The target is a Crp/Fnr family transcriptional regulator from Bacteroidota.

Target sequence: MYPELLAHIKRYVTLTAAEEELLCGRMELKKFKKKAMILEPGYHCPGNYFVLKGLLRQYIVNKKLNEQIIQFALESWWIADQDSLLNKSPATTYIQTIEETEVLLLHERDRLELFKMIPALEGYFRIMMQKSFIAAQRRVGYIFNQNDEERYRFFTKLFPGFVQRVPQYMLASYLGFTPQFLSRLRGKKEID

Starting minibinder sequence: RNRKEAILAALYTFLKGFLYLSREFGSFTSEEVDEFYKIFYKLLKKAGISDEEFEKFIKEYFN

Computed backbone of the complex, before any changes:
């Protein structure tokens, strides 16, 4: 039923036709306009979101209303407030669309049941969390070891076309750009 | 502001990812957990971030 989801899962684990049908039957398709708020602090995160189309950010806001990007989610990525799910507590992050976005919601209750019925699915989610951890480790590495220009070039090479999809202030938050570097990026784009 | 907060957010995300794998999937031995914390606190020190600054970041954004 959801070929993009099943194709992504099958890169890592094998599912039977019955297991695929069971999984797809538990997914809830949701469509959001640009800049829609999927999750706000104070509400419980309902589950994990798989991105079919579009782009999301996960971010936090301090008492001075400064935003800090935690991560982005592109097509075929999963996103959630994992602390909210793990601890059964209110979310502490925002999840917001950057573009018109379509996602598949796997409710946490259903995820826990599916892990019992489809053991391979638990293995798939473990691999996804391992990949997320490796990405976080990589981000620490380049923030510590690269200057603003090197981080920008590395990131744009790793994710071609991504920088065109997000406002530059979000990139600056995520990659830790100086105001001077951000100003140079804006000047370069205006020249072109 | 920008770089230090980006570093703090990156380090926090790294810590949370490790803890998730450890707690939910049993991915690490006790020795690996100990080594991770040693590395994590070395990274804070390398960034010029005290334990107090990291705790303040957590409180400002998550509490």
């Amino acid at each position: 039923m959801y070929p993009e989801l099943l194709a992504h899962i099958k890169r890592y684990v094998t599912l039977t036709a019955a297991e695929e049908e069971l999984l797809c039957g538990r997914m809830e398709l949701k469509k959001f306009k640009k800049k829609a708020m999927i999750l706000e602090p104070g509400y419980h995160c309902p589950g994990n979101y798989f991105v079919l189309k579009g782009l999301l950010r996960q971010y936090i806001v301090n008492k001075k209303l400064n935003e800090q990007i935690i991560q982005f989610a592109l097509e075929s990525w999963w996103i959630a407030d994992q602390d909210s799910l793990l601890n059964k507590s209110p979310a502490t992050t925002y999840i917001q669309t950057i573009e018109e976005t379509e996602v598949l919601l796997l409710h946490e209750r259903d995820r826990l049941e599916l892990f019992k019925m489809i053991p391979a699915l638990e293995g798939y989610f473990r691999i996804m969390m391992q990949k997320s951890f490796i990405a976080a480790q990589r981000r620490v590495g380049y923030i510590f070891n690269q200057n603003d220009e090197e981080r920008y070039r590395f990131f744009t090479k790793l994710f071609p076309g991504f920088v065109q999809r997000v406002p530059q202030y979000m990139l600056a938050s995520y990659l830790g750009f100086t105001p001077q570097f951000l100003s140079r990026l804006r000047g370069k784009k205006e020249i072109d | 502001r920008n770089r230090k907060e980006a570093i703090l957010a990156a380090l926090y995300t790294f810590l949370k990812g490790f803890l998730y794998l450890s707690r939910e999937f049993g991915s690490f031995t006790s020795e690996e957990v100990d080594e991770f914390y040693k590395i994590f606190y070395k990274l804070l020190k390398k960034a010029g971030i005290s334990d107090e600054e990291f705790e303040k970041f957590i409180k400002e954004y998550f509490n």

All structures and binding effects here are computed predictions, not measurements.

Problem: In the binder's first helix, Ile7 rests on target Ile143 and Phe144, while Tyr12 grazes target Asp83. What does I7Y/Y12N do?

Solution: Predicted binding is far weaker, and the starting design stays. No reliable binding pose emerges, so contacts cannot explain the result or single out either mutation.

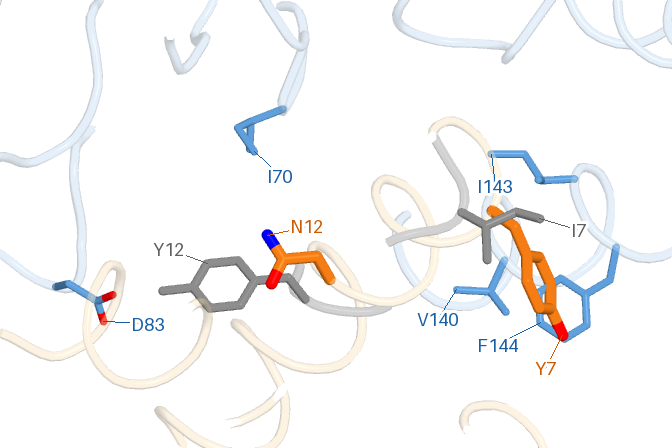
I7Y/Y12N, overlaid on the earlier pose near target Asp83, Ile143 and Phe144, with old side chains gray, new ones orange and target residues blue. Each close-up shows one of several predicted models, with close polar atoms joined by dashes; the text goes by what most predictions agree on, which may be fewer bonds.

Problem: Binder Phe18, also in helix 1, lies against target Phe133. How does F18L fare?

Solution: It comes out behind in the prediction and is dropped. Leucine hardly reaches Phe133, and binder Phe36 loses that contact too, suggesting that the larger ring supports an aromatic cluster.

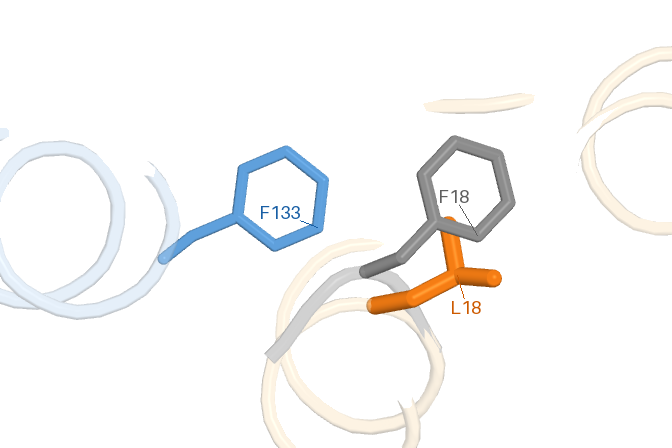
F18L beside target Phe133.

Problem: In helix 1, Phe14 contacts target Phe133, Ala136, Gln137 and Val140, while Arg23 has no steady partner. What follows from F14Y/R23K?

Solution: Predicted binding is stronger, making this the best design so far. Tyr14 keeps the ring's contacts and Lys23 reaches target Leu86. A hydroxyl near polar Gln137 or the added packing could help; the two are not separated.

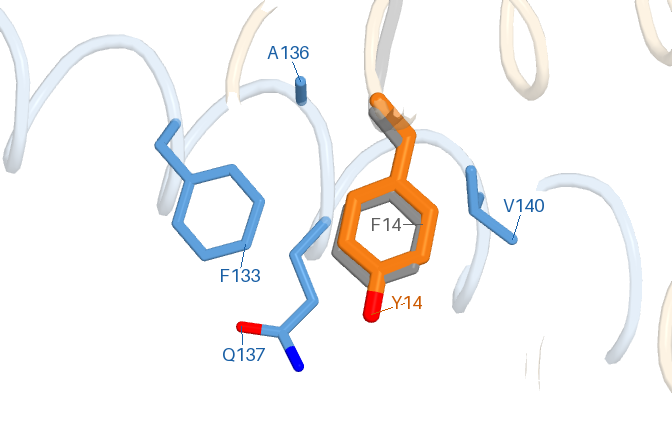
F14Y with target Phe133, Ala136, Gln137 and Val140.

Problem: Binder Leu21 in helix 1 touches target Met129, Gln130 and Phe133. Tyr61 in helix 3 lies along target Ile60, Val61 and Asn62, hydrogen bonding to the asparagine. What about L21Y/Y61H?

Solution: The predicted effect is negative, and neither is kept. Tyr21 trades target Phe133 for Arg126, while His61 loses Val61 and the hydrogen bond. Either change could be responsible.

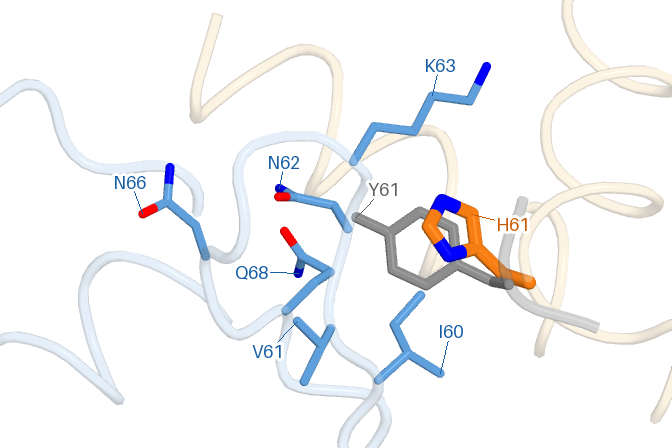
Y61H near target Ile60, Val61 and Asn62.

Problem: Ala10 in helix 1 sits against target Arg139 and Val140. How does A10L compare with the best design so far?

Solution: Predicted binding is weaker, so alanine stays. Leucine adds target Ala136 and Ile143, but binder Ile7 loses target Phe144. Extra bulk here probably disturbs neighboring packing.

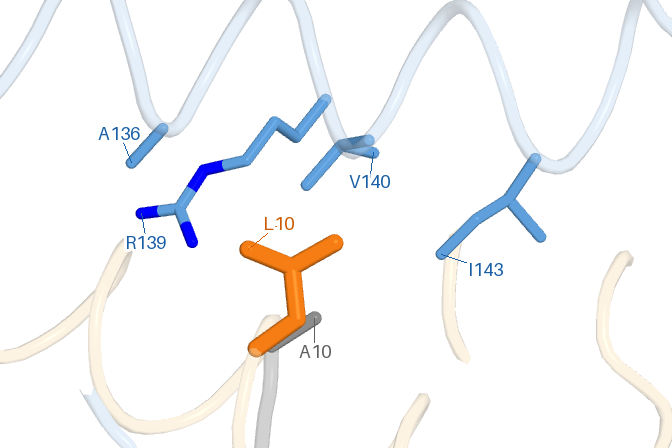
A10L among target Ala136, Arg139, Val140 and Ile143.

Problem: In helix 1, Gly17 skims target Phe133. Phe25 contacts target Phe125, Arg126 and Met129, with a backbone hydrogen bond to Arg126. What does G17L/F25Y change?

Solution: The prediction is essentially level, and neither mutation is adopted. Leu17 settles against target Ser132 and Phe133, while Tyr25 touches Glu122 and Arg126 but gives up Phe125 and Met129. Gains and losses may cancel.

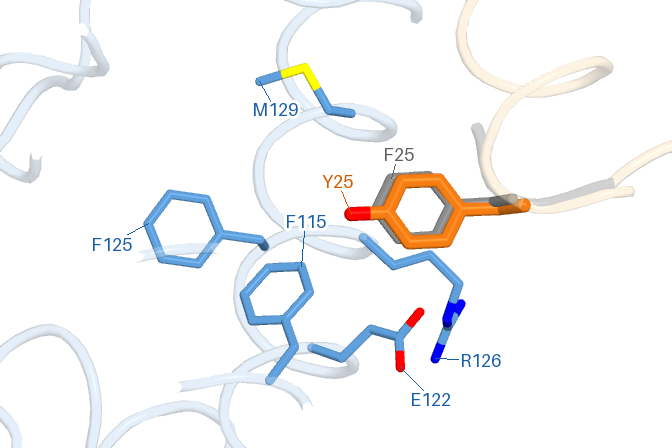
F25Y with target Glu122, Phe125, Arg126 and Met129.

Problem: Leu43 in the binder's helix 2 meets target Val140 and Phe144. What happens with L43G?

Solution: It falls far behind in the prediction and is discarded. Glycine only brushes Phe144. Removing the side chain likely uncovers a hydrophobic patch, and glycine may also loosen the helix.

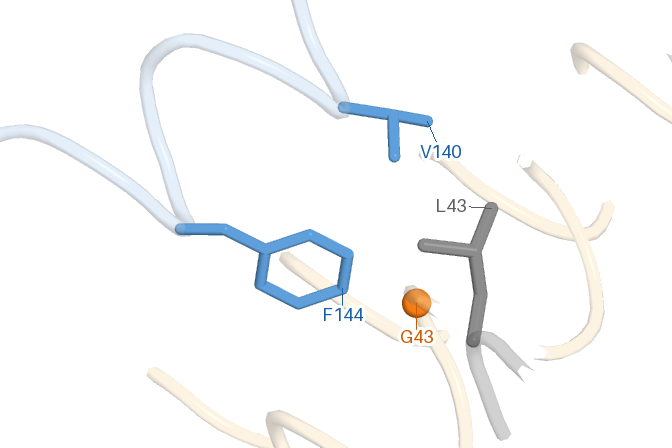
L43G opposite target Val140 and Phe144.

Problem: Ala6 in helix 1 lightly touches target Gln68, Ile143, Gly176 and nearby residues; Ala47 in helix 2 contacts target Phe144. How does A6G/A47F do?

Solution: The predicted effect is negative, so both alanines remain. Gly6 makes a backbone hydrogen bond to Gln68 and Phe47 adds target Val140 and Ile143, but binder Ile7 loses Phe144. Crowding by the ring or flexibility from glycine may be the cost.

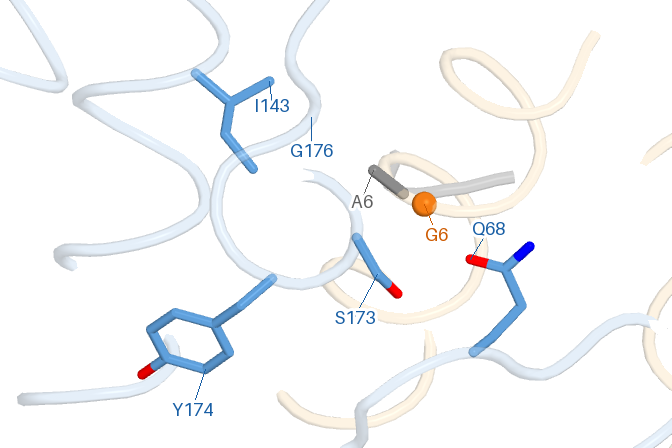
A6G near target Gln68, Ile143 and Gly176.

Problem: Glu24 in helix 1 forms a salt bridge with target Arg111, and binder Leu43 covers target Val140 and Phe144. What results from E24V/L43D?

Solution: Predicted binding is much weaker, and the pair is dropped. Val24 exchanges the salt bridge for contact with target Leu86, and Asp43 retains only Phe144. A charge probably suits this hydrophobic patch poorly, though the lost bridge may contribute.

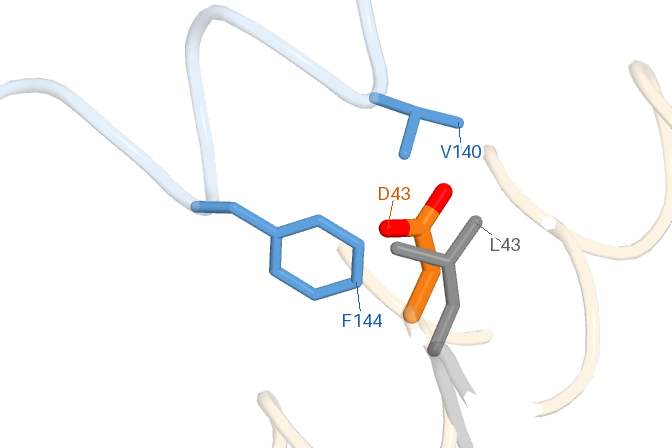
L43D facing target Val140 and Phe144.

Problem: Binder Ala10 adjoins target Arg139 and Val140, while Leu21 contacts target Met129, Gln130 and Phe133. Where does A10W/L21I land?

Solution: Far behind in the prediction, so it is set aside. Trp10 reaches target Ile143, Arg151, Tyr174 and Leu175 and hydrogen bonds to Tyr174's backbone, while Ile21 loses Gln130. As with A10L, binder Ile7 leaves target Phe144, suggesting crowding, although L21I may share responsibility.

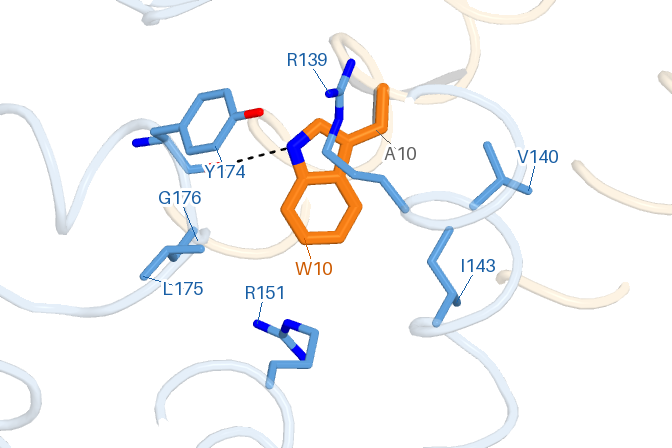
A10W with target Arg139, Ile143, Arg151, Tyr174 and Leu175.

Problem: Binder Ala6 makes only glancing contacts, including target Ile143 and Gly176, and Ala9, a turn along helix 1, touches target Gln68. What is the effect of A6M/A9V?

Solution: The pair comes out ahead in the prediction and becomes the best design so far. Met6 nestles against Ile143 and Gly176, and Val9 reaches target Ile60 and Ile70. One or both probably fill spare hydrophobic space, even though binder Ile7 loses target Phe144 here too.

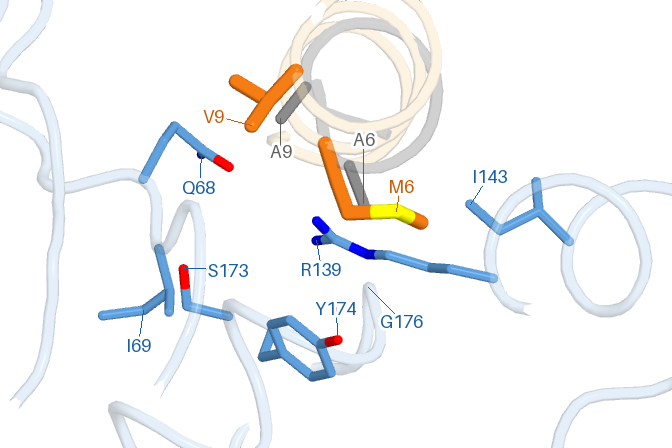
A6M/A9V near target Gln68, Ile143 and Gly176.

Problem: Glu60 in helix 3 touches target Lys63 and forms a salt bridge with it. What does E60A do?

Solution: The predicted effect is neutral, and glutamate stays. Alanine has no lasting target contact, so this bridge to a loop apparently contributes little.

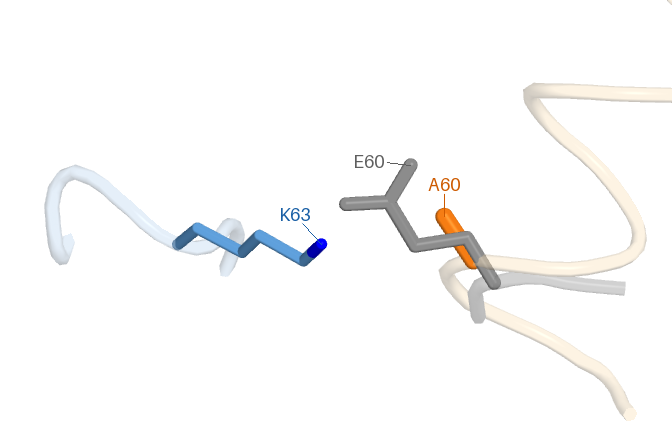
E60A beside target Lys63.

Problem: In helix 1, Tyr12 now hydrogen bonds to target Asp83, and Tyr20 contacts target Gln82 and Met129. How does Y12R/Y20M fare?

Solution: Predicted binding is weaker, and neither is retained. Arg12 finds no steady partner, while Met20 keeps the old contacts and adds target Leu86. The lost hydrogen bond may matter, as may reduced packing of helix 3 on target Ile60.

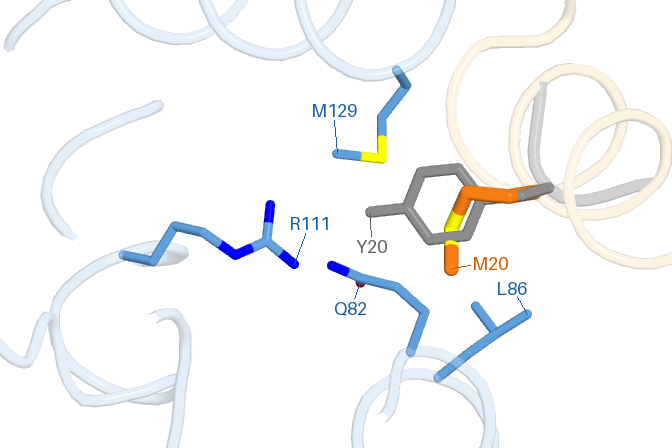
Y20M with target Gln82, Leu86 and Met129.

Problem: Binder Glu24 now rests on target Leu86, and Ala47 on target Phe144. What comes of E24L/A47Y?

Solution: It comes out behind in the prediction and is not kept. Leu24 still touches Leu86; Tyr47 adds target Val140, but binder Leu43 loses Phe144. The ring may displace its neighbor, though removing the glutamate's charge could also count.

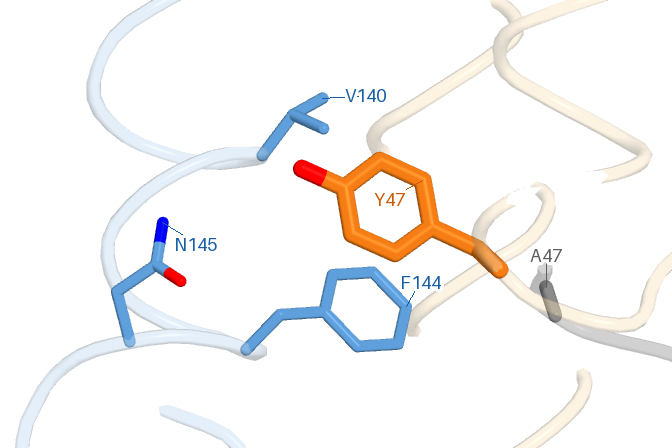
A47Y near target Val140 and Phe144.

Problem: Binder Leu21 lies against target Met129, Gln130 and Phe133. What happens with L21N alone?

Solution: The predicted effect is strongly negative, so leucine stays. Asparagine retains only Met129. A shorter, polar side chain likely cannot cover this largely hydrophobic surface, and the designs with tyrosine or isoleucine here also lost part of it.

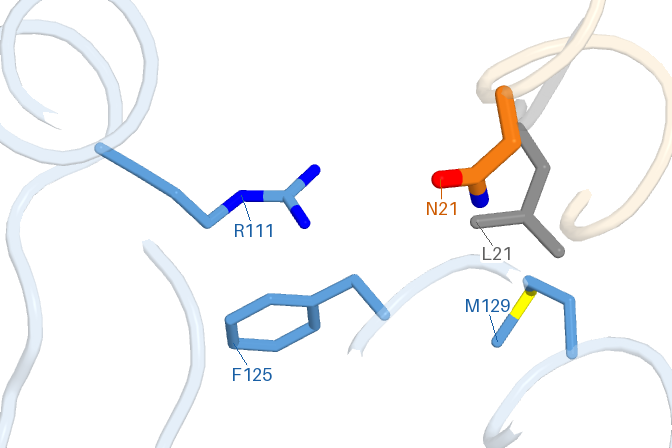
L21N near target Phe125 and Met129, with the old binder overlaid on the new pose.

Problem: Binder Ile7 contacts target Ile143, and Lys46 in helix 2 leans on target Phe144. What does I7A/K46A bring?

Solution: Predicted binding is much weaker, and both are discarded. Ala7 touches target Val140 and Ile143, Ala46 has no steady contact, and binder Met6 loses Ile143. Trimming either side chain, or both, probably leaves this patch underpacked.

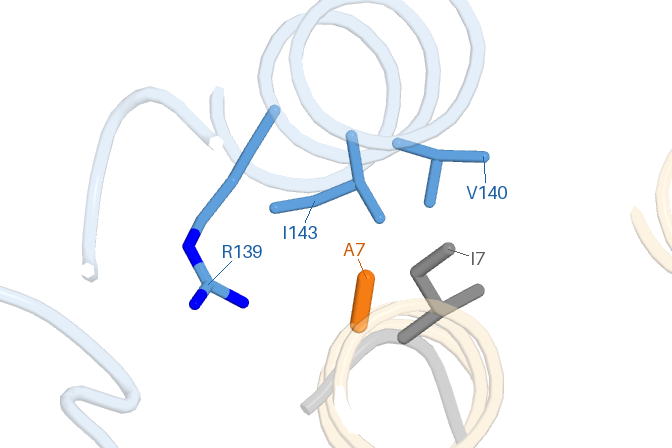
I7A near target Val140 and Ile143, with the old binder overlaid on the new pose.

Problem: Binder Tyr20 sits against target Gln82 and Met129. How does Y20R compare?

Solution: Predicted binding is stronger, and this becomes the best design so far. Arginine hydrogen bonds to Gln82's side chain and backbone and touches target Leu86, while binder Glu24 regains its salt bridge with target Arg111. These gains apparently outweigh placing another positive charge near Arg111.

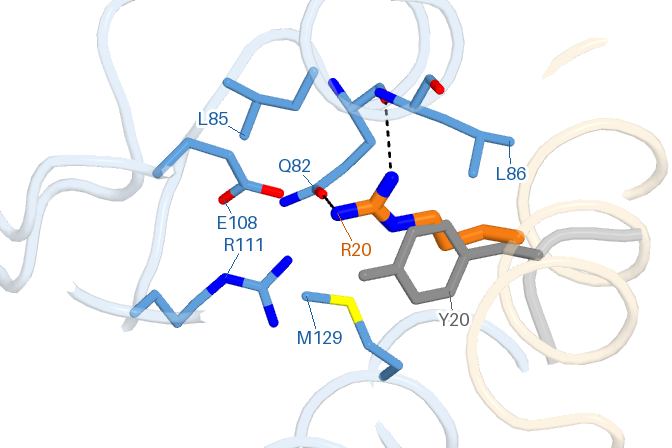
Y20R with target Gln82, Leu86 and Arg111.

Problem: Binder Phe18 contacts target Phe133, while Arg20 hydrogen bonds to target Gln82 and touches Leu86. What does F18L/R20W do?

Solution: It lands far behind in the prediction and is dropped. Leu18 still touches Phe133, and Trp20 contacts target Gln82, Leu86 and Met129 without the hydrogen bonds. Binder Tyr14 also loses target Ala136, Val140 and a hydrogen bond to Gln137. F18L was unfavorable alone earlier, so both mutations may contribute.

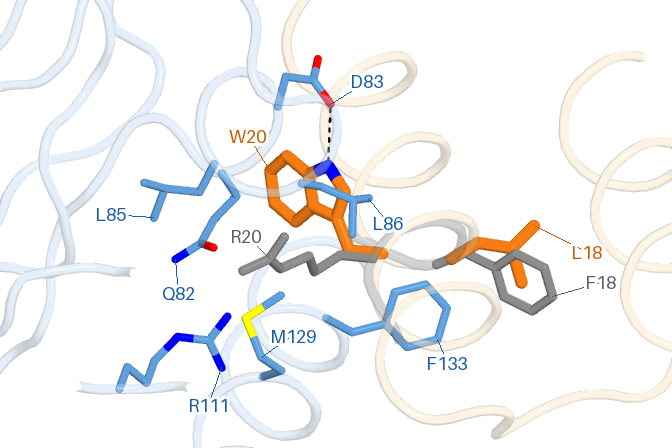
F18L/R20W near target Gln82, Leu86, Met129 and Phe133.

The best design overall carries A6M/A9V/F14Y/Y20R/K23 from the R23K mutation. It comes out far ahead of the start in the prediction, with a confidently modelled interface.

Final sequence: RNRKEMILVALYTYLKGFLRLSKEFGSFTSEEVDEFYKIFYKLLKKAGISDEEFEKFIKEYFN

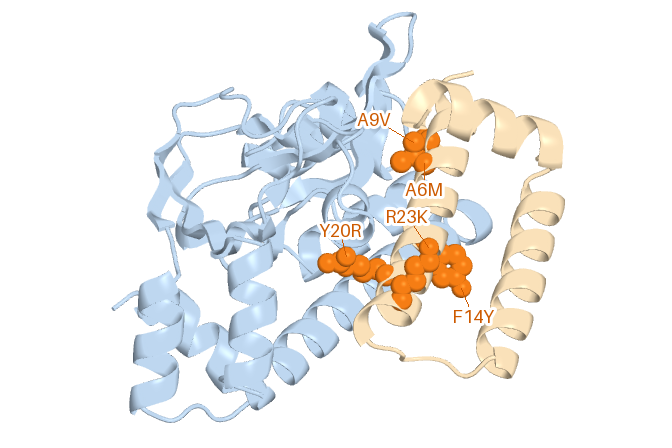
The final complex, with the target pale blue, the binder pale orange and side chains that differ from the start as orange spheres.

The predictions favor hydrophobic coverage of the target helix running from Met129 to Phe144. Binder Leu21 and Phe18 serve the end around target Phe133, an aromatic ring at binder position 14 spans the middle, and Ile7 and Leu43 cover target Ile143 and Phe144. Leucines 21 and 43 have the clearest support from single mutations. Met6 and Val9 are favored as a pair, as are Tyr14 and Lys23. At target Gln82, the predictions prefer a long hydrogen bond donor, binder Arg20, with Glu24 nearby to pair with target Arg111.

They disfavor short or polar replacements at binder positions 21 and 43, leucine at 18, and bulk at 10. Designs with rings at 47 also fall behind, though always alongside another mutation. The salt bridge to target Lys63 appears dispensable, and extra contacts alone do not ensure stronger predicted binding.